# A helical minibinder against a bacterial FHA domain

The site on this bacterial FHA domain-containing protein posed a mixed chemical problem: a binder had to cover nonpolar side chains on strands while accommodating the charges and exposed backbone of neighbouring loops.

Target sequence: MGLIRCENGHLFSEKKYGNVCPYCNTAVNKNSNKEEDPLGKYSDTVYLNDLEVLKPVTGWIVCLEGPSKGRDYRIIAEKNFIGRAGDMEIRIIGDQTVSQRNHAIIVYDPEKNRTMLLPGDSQGLVYILDEEDNWDAVYEPRMLEAGDRIKIGQSVFIFVPLCGENDGFVFNWKENE

Starting binder: MKKIKEMSKEELERAYQALRSELRRIRDYWYEEWFRPEDKGGEKPDKEWRKSYRNKYQMIHEEKQEVLEELRKQEENQ

Folding the sequences together gives this model.
């Protein structure tokens, strides 16, 4: 009987509130393997406990043109679905020509330490700027390299890797464990 | 198979969703083939298989867009 965490990351007393989060009114599905911290740690550790379930950042796309110009979008390990809907890993803001769901997918592969761009199953396509400055439609998985430009809807982004090769520098989370 | 312009709204909606499902299956196939661990066995797709799936994806996408365009025309006329 102790503190439990809802799916939105809120800590609350099960004894006082049962299994329903008082902050978001969400029922909590208890796991027997959850860590429970003693008194005093939760006031400063809410973000730390949230990090236990988060996948690490592996890079970014940064909007160069479009309604969200200047905004960065982080890429996490494994699948990153791209769309306007709130439950997308990469939620594009302000561009109504981006599909609600699954417009495109960015996947970081930790085994090969590389980032791939895949087409989605929505109305539109995703494009990569080729060496001749033409927008090349993505009909199959494409490897992303540092500095690649991609177009989703009417927005243009630049790919900036944290993980993978970048001008002689190589990083992956696998080597830092 | 009916021509797209001869299809009812309901037939077009079913065709659209079927074409989307085909694209999703190709995408899921690529995910399994590109991201499968090297030591799990099974045949890796060669260059000819990859080109075949790319062309198939493009063809299905183009058909999907034709169906979608006809759906939009029928909605505007309703």
């Amino acid at each position: 009987m102790g503190l439990i965490r809802c799916e939105n990351g809120h800590l609350f007393s099960e004894k006082k509130y049962g299994n329903v989060c008082p902050y978001c009114n969400t029922a909590v599905n208890k796991n027997s393997n959850k860590e429970e911290d003693p008194l005093g740690k939760y006031s400063d550790t809410v973000y730390l406990n949230d990090l236990e379930v988060l996948k690490p950042v592996t890079g970014w796309i940064v909007c160069l043109e479009g309604p969200s110009k200047g905004r960065d979008y982080r890429i996490i390990a494994e699948k990153n679905f791209i769309g306007r809907a709130g439950d997308m890993e990469i939620r594009i803001i302000g561009d109504q020509t981006v599909s609600q769901r699954n417009h495109a997918i960015i996947v970081y592969d930790p085994e090969k330490n590389r980032t791939m761009l895949l087409p989605g199953d929505s109305q539109g396509l995703v494009y990569i700027l080729d060496e001749e400055d033409n927008w090349d439609a993505v009909y199959e998985p494409r490897m992303l390299e540092a500095g690649d430009r991609i177009k989703i809807g009417q927005s243009v982004f630049i790919f900036v890797p944290l993980c993978g090769e970048n001008d002689g520098f190589v990083f992956n989370w696998k080597e830092n464990e | 198979m009916k021509k797209i312009k001869e299809m009812s709204k309901e037939e077009l909606e079913r065709a659209y969703q079927a074409l989307r499902s085909e694209l999703r299956r190709i995408r899921d196939y690529w995910y399994e083939e590109w991201f499968r661990p090297e030591d799990k066995g099974g045949e890796k797709p060669d260059k000819e298989w990859r080109k075949s799936y790319r062309n198939k994806y493009q063809m299905i996408h183009e058909e999907k867009q034709e169906v979608l365009e006809e759906l939009r025309k029928q909605e505007e006329n309703q």

All structures and binding effects were computational predictions, with no experimental measurement behind them. The binder had 78 residues, so every residue numbered higher here belongs to the target. Each step was compared with the parent, the best design up to that point.

## 1. R20Q

R20Q yielded a binder predicted to be equivalent to the parent. In helix 1, glutamine gave up arginine's salt bridge with target D121 but kept the hydrogen bond to its backbone and packed against it. The charge seemed dispensable, perhaps because binder R24 and R27 also paired with D121. R20 was retained.

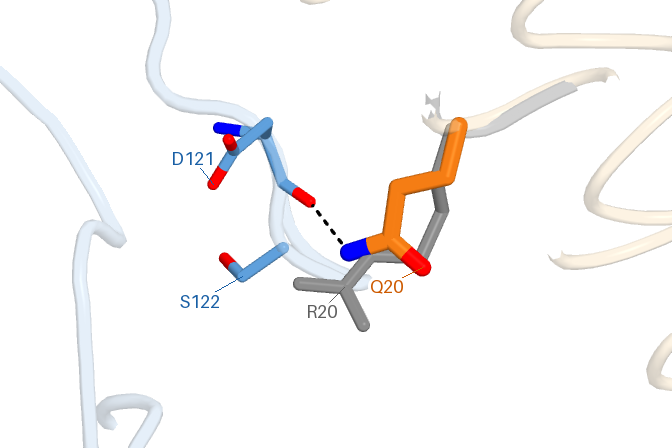
R20Q beside target D121 and S122, with the old side chain gray, the new one orange and target residues blue. Only one of the repeated predictions is pictured each time, with dashes for its possible hydrogen bonds; the text follows the consensus of the predictions, so the two can differ.

## 2. W30R/F35I/Q58R/K64M

Per the model, W30R/F35I/Q58R/K64M probably did not alter affinity. The pose shifted. In helix 1, R30 lost tryptophan's packing on target P119 and Y139 but formed a salt bridge with E140, while I35 kept M116 and traded its other strand contacts for K112 and P141. In helix 2, R58 still lay against Y139, and M64 lost the hydrogen bond to S122. Binder R27 gained contact with P119. Gains and losses may have cancelled, and the parent stayed.

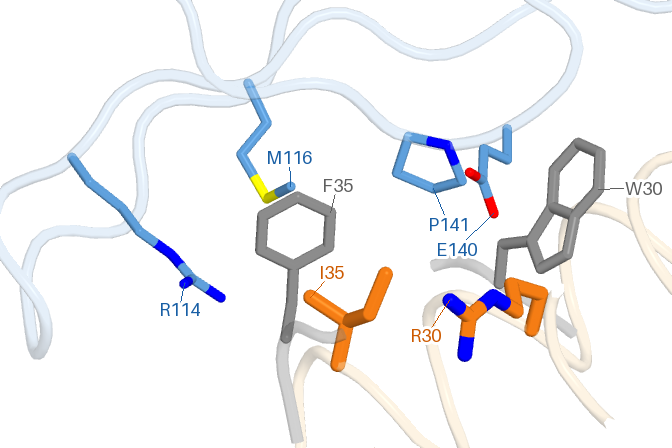
F35I and W30R near target R114, M116, E140 and P141, with the old binder laid onto the new pose.

## 3. Y16F/R27I/W30Y/F35I

Y16F/R27I/W30Y/F35I left the predicted hold looser, with no reliable pose, and was dropped. Isoleucine could not reproduce R27's salt bridge with target D121, and positions 30 and 35 both lost nonpolar bulk. Y16 had only grazed Q123. No single cause could be isolated.

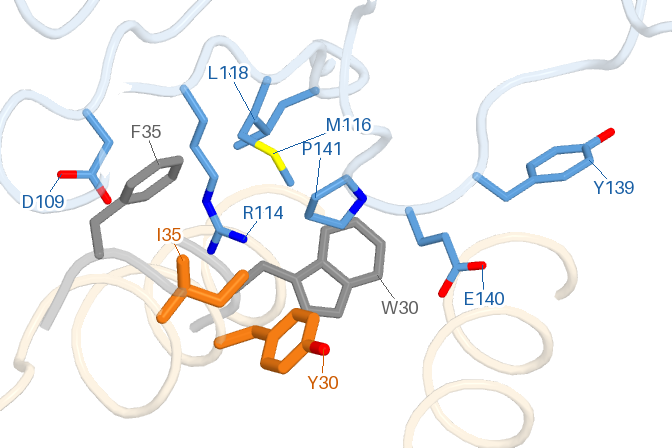
F35I and W30Y laid onto the parent's pose, near target M116, L118, Y139 and P141.

## 4. R50H/Q58I/K64T/Q65L

R50H/Q58I/K64T/Q65L yielded a much looser predicted binder and was discarded. The model could not place it confidently. In the parent's helix 2, Q58 had packed on target Y139 and K64 had hydrogen-bonded to the S122 backbone, while the other two made marginal contacts. Two β-branched residues may also have weakened the helix.

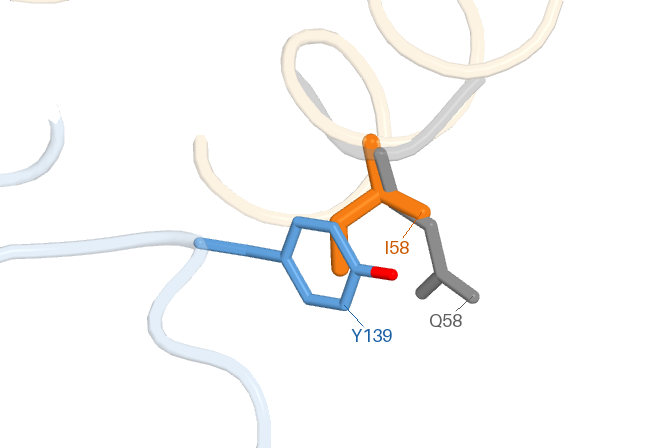
Q58I laid onto the parent's pose, beside target Y139.

## 5. R20F/R27Y/R50M/Q58K

Per the model, R20F/R27Y/R50M/Q58K probably lowered affinity sharply. No dependable pose emerged, and the parent stood. Aromatic rings replaced two arginines that had paired with target D121, plausibly leaving that acid poorly compensated, although the changes facing E140 and Y139 could also have contributed.

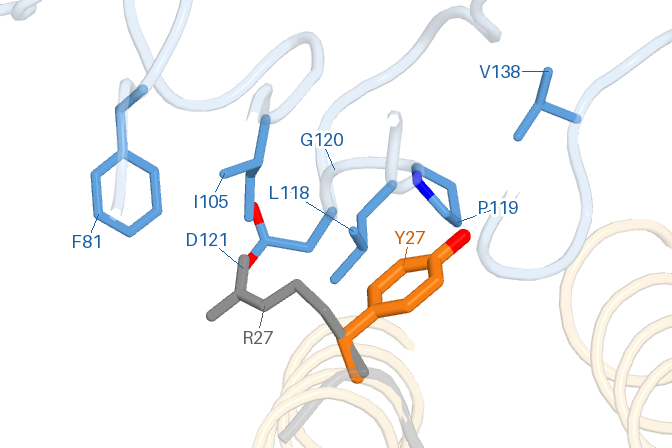
R27Y laid onto the parent's pose, near target I105, L118, P119 and D121.

## 6. L68A

L68A left the predicted hold as it was. Leucine, late in helix 2, had packed on target Q123, whereas alanine made no lasting contact. That packing apparently contributed little. L68 was kept.

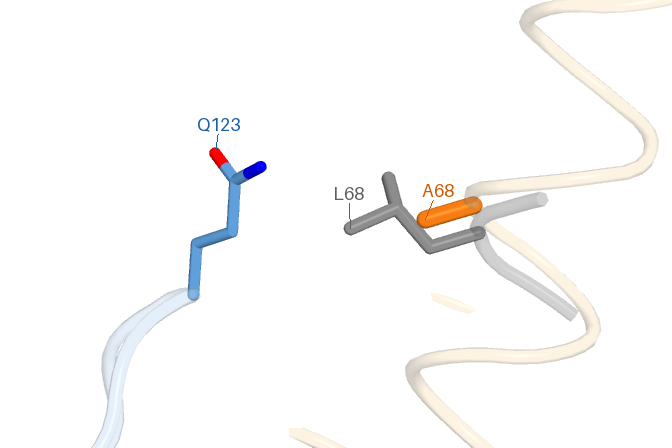
L68A beside target Q123.

## 7. Q58L

Q58L yielded a looser predicted binder and was not kept. Glutamine had rested on target Y139, and the leucine variant had no trustworthy pose. Leucine can pack on a ring too, so the contacts did not explain the loss. Since arginine was tolerated in step 2, a polar tip may have mattered.

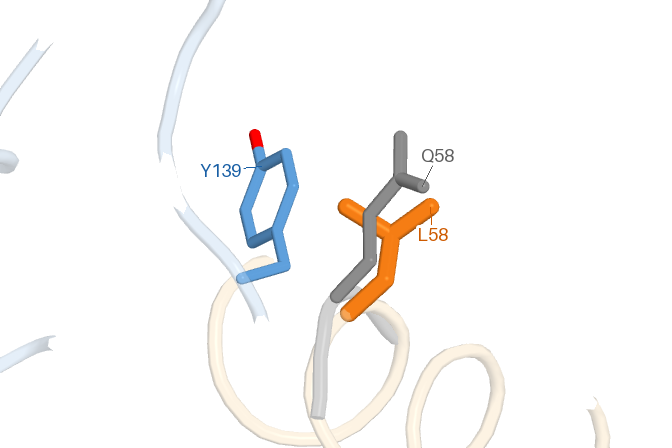
Q58L beside target Y139.

## 8. Y16W/R20L/E38M/Y57A

Per the model, Y16W/R20L/E38M/Y57A probably lowered affinity greatly. It lacked a convincing pose and was set aside. Alanine removed the helix 2 ring that had covered target P119 and Y139 and hydrogen-bonded to G120. The partners in two salt bridges also went, binder R20 for D121 and loop residue E38 for K112, so blame could not be assigned.

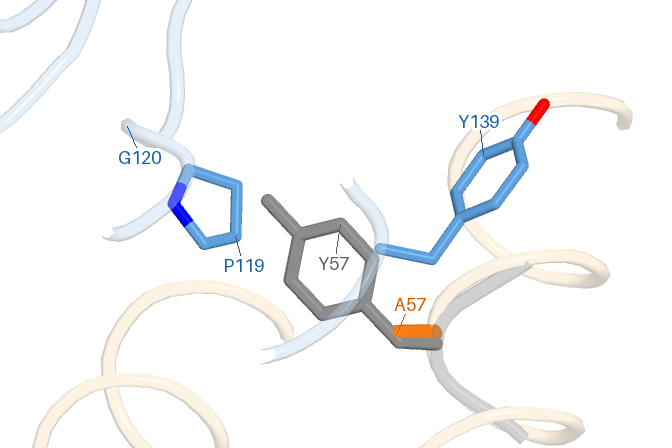
Y57A laid onto the parent's pose, near target P119, G120 and Y139.

## 9. L68I

L68I left the modelled hold essentially unchanged and was not adopted. Isoleucine only brushed target Q123, and binder F35 lost its packing on L118. As with alanine, close contact at position 68 appeared unnecessary.

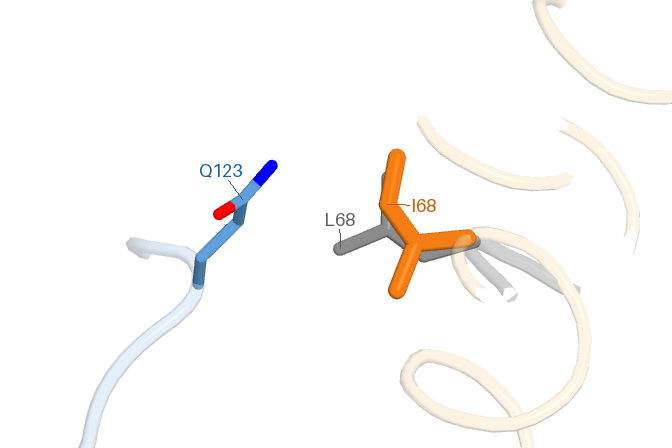
L68I beside target Q123.

## 10. R27M/F35T/R36W/L68P

R27M/F35T/R36W/L68P yielded a far looser predicted binder, whose placement was uncertain, and it was dropped. Methionine lacked the charge to pair with target D121, threonine was small and polar for the V107/M116/L118 patch, and proline could have disrupted helix 2. Loop residue R36 had scarcely reached K112.

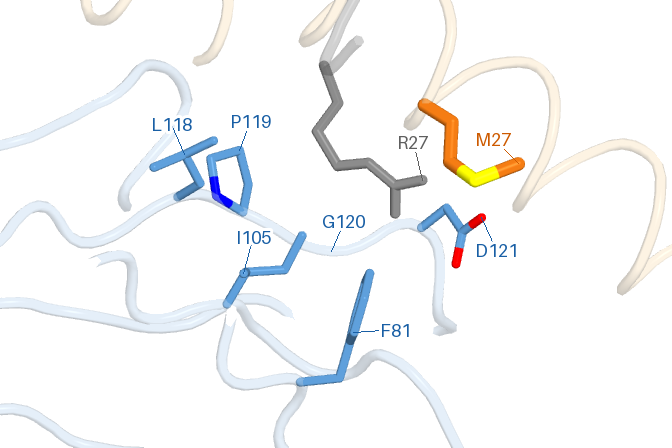
R27M laid onto the parent's pose, near target I105, L118, P119 and D121.

## 11. H61N

Per the model, H61N probably lowered affinity. Histidine in helix 2 had packed on target L125, but asparagine only skimmed L125 and Y139, and the pose shifted. A new salt bridge from binder R54 to E140 did not compensate. The ring likely covered the leucine better than a short amide could, and H61 stayed.

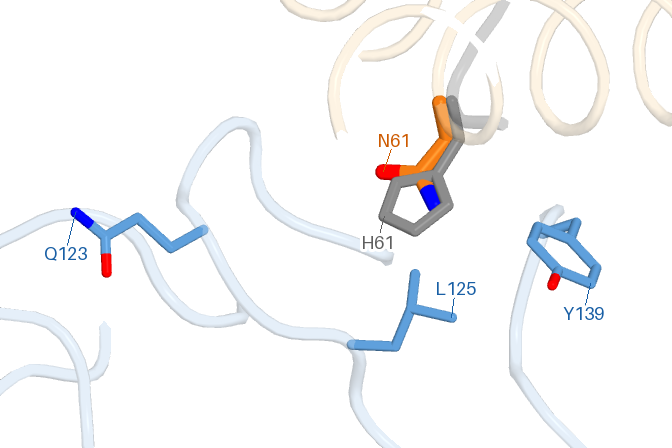
H61N near target Q123, L125 and Y139.

## 12. W30M

W30M left the predicted hold much tighter, and the variant became the parent. Tryptophan had spanned target P119, Y139, E140 and P141, while methionine touched only the last two. Binder R27 lost its D121 salt bridge but now packed on L118 and P119 and hydrogen-bonded to the P119 backbone. F35 lost contact with L118.

The slimmer, flexible side chain may have made room for R27. Similar P119 contacts had accompanied R30 in step 2 without a net gain, though other replacements complicated that comparison.

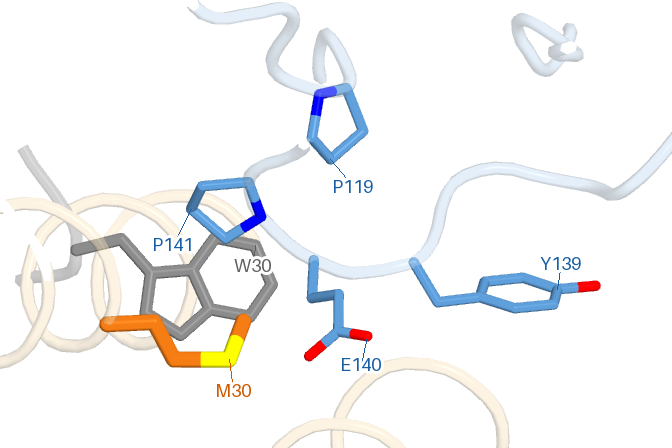
W30M near target P119, Y139, E140 and P141.

## 13. R54K

R54K yielded a binder predicted to match the new parent. Lysine in helix 2 packed on target Y139 and E140 as arginine had, suggesting that either long, basic side chain sufficed. The parent was unchanged.

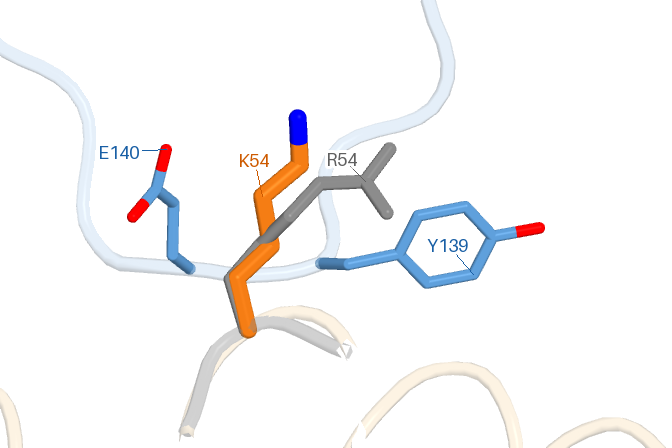
R54K beside target Y139 and E140, with the old binder laid onto the new pose.

## 14. R36K/R54K/Y57F/Q58R

Per the model, R36K/R54K/Y57F/Q58R probably boosted affinity, and all four replacements were carried forward. F57 lost tyrosine's hydrogen bond to target G120 but still covered P119 and Y139, so the ring seemed more important than the hydroxyl. K54 and R58 preserved their predecessors' packing, and K36 remained peripheral.

Elsewhere, binder L23 gained packing on D121 and R50 formed a salt bridge with E140, while H61 lost a contact with Y139. R54K alone had been neutral, and no single replacement could be credited.

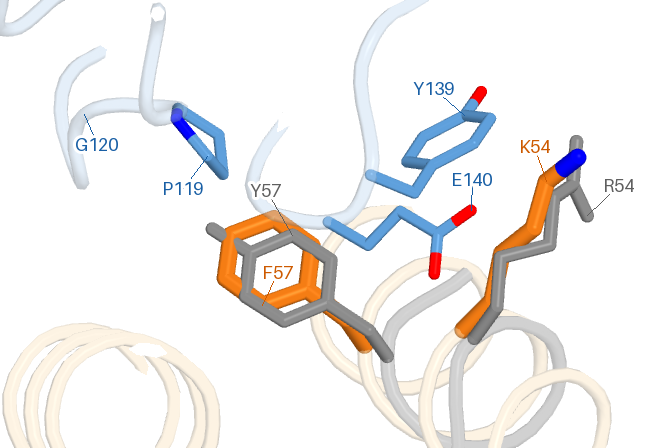
Y57F and R54K near target P119, G120, Y139 and E140.

## 15. R24N/R27Q/D28G/R50I

R24N/R27Q/D28G/R50I left the predicted hold much looser and was rejected. N24 lost the salt bridge with target D121, and I50 lost the one with E140. Q27 kept the P119 backbone hydrogen bond but no longer packed on I105, L118 or P119. Glycine at 28 may have destabilized helix 1. The pose shifted, and new contacts from binder W34 and Y53 evidently did not offset the losses.

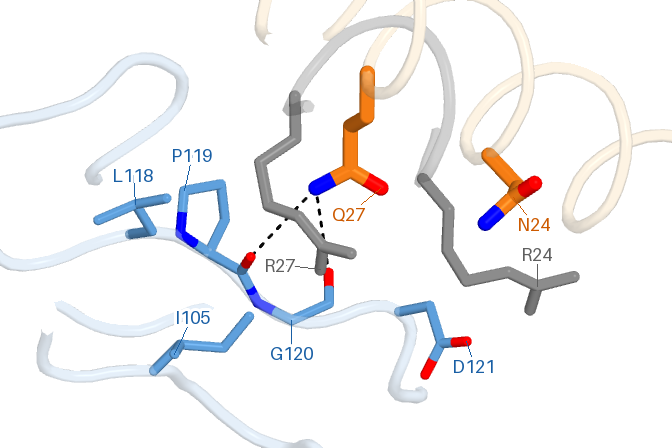
R27Q and R24N near target I105, L118, P119 and D121.

## 16. E38A/K54E/R58F/Q65Y

E38A/K54E/R58F/Q65Y yielded a far looser predicted binder with no credible pose, and it was not kept. Alanine removed a like charge near target E111, but E54 would have introduced one beside E140. The set also put a nonpolar residue at 58, facing Y139, and replaced Q65, which had hydrogen-bonded to the Q123 backbone. Their separate effects were unresolved.

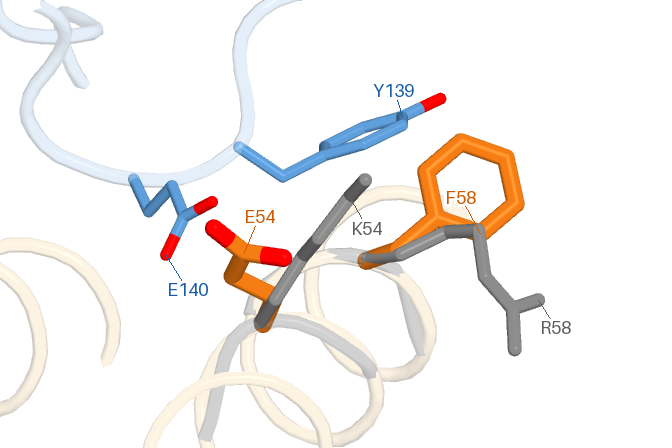
R58F and K54E laid onto the parent's pose, beside target Y139 and E140.

## What the predictions favored

The best design came from step 14 and carried W30M/R36K/R54K/Y57F/Q58R. Its modelled interface was confident, and its predicted binding was far better than the starting binder's.

Final binder: MKKIKEMSKEELERAYQALRSELRRIRDYMYEEWFKPEDKGGEKPDKEWRKSYKNKFRMIHEEKQEVLEELRKQEENQ

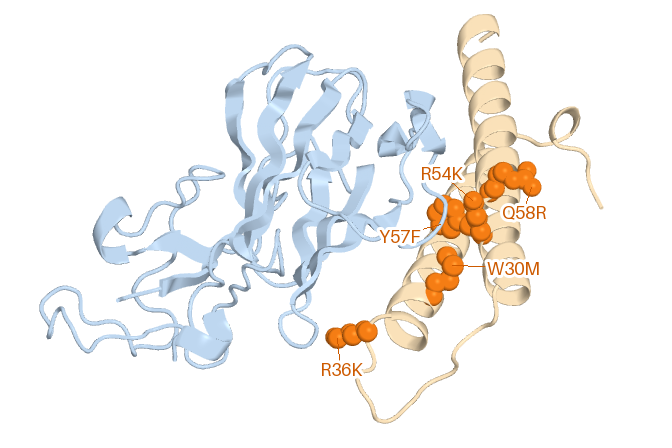
The final complex, with the target pale blue, the binder pale orange and side chains that differ from the start as orange spheres.

The predictions favored basic side chains near the target's acids: binder R20 and R24 at D121, and R50 and K54 at E140. R27 offered length for packing on I105, L118 and P119, plus a hydrogen bond to the target backbone. Methionine at 30, against E140 and P141, gave the only isolated gain.

Rings covered the nonpolar surface, with binder Y31 and F35 over the strands around M116, F57 on P119 and Y139, and H61 on L125. Glutamine or arginine suited position 58, while position 68 tolerated alanine or isoleucine.

The predictions argued against leucine at 58 and asparagine at 61. Removing several arginines, losing the ring at 57 and placing an acid beside E140 also looked unfavorable, although each was tested only alongside other replacements.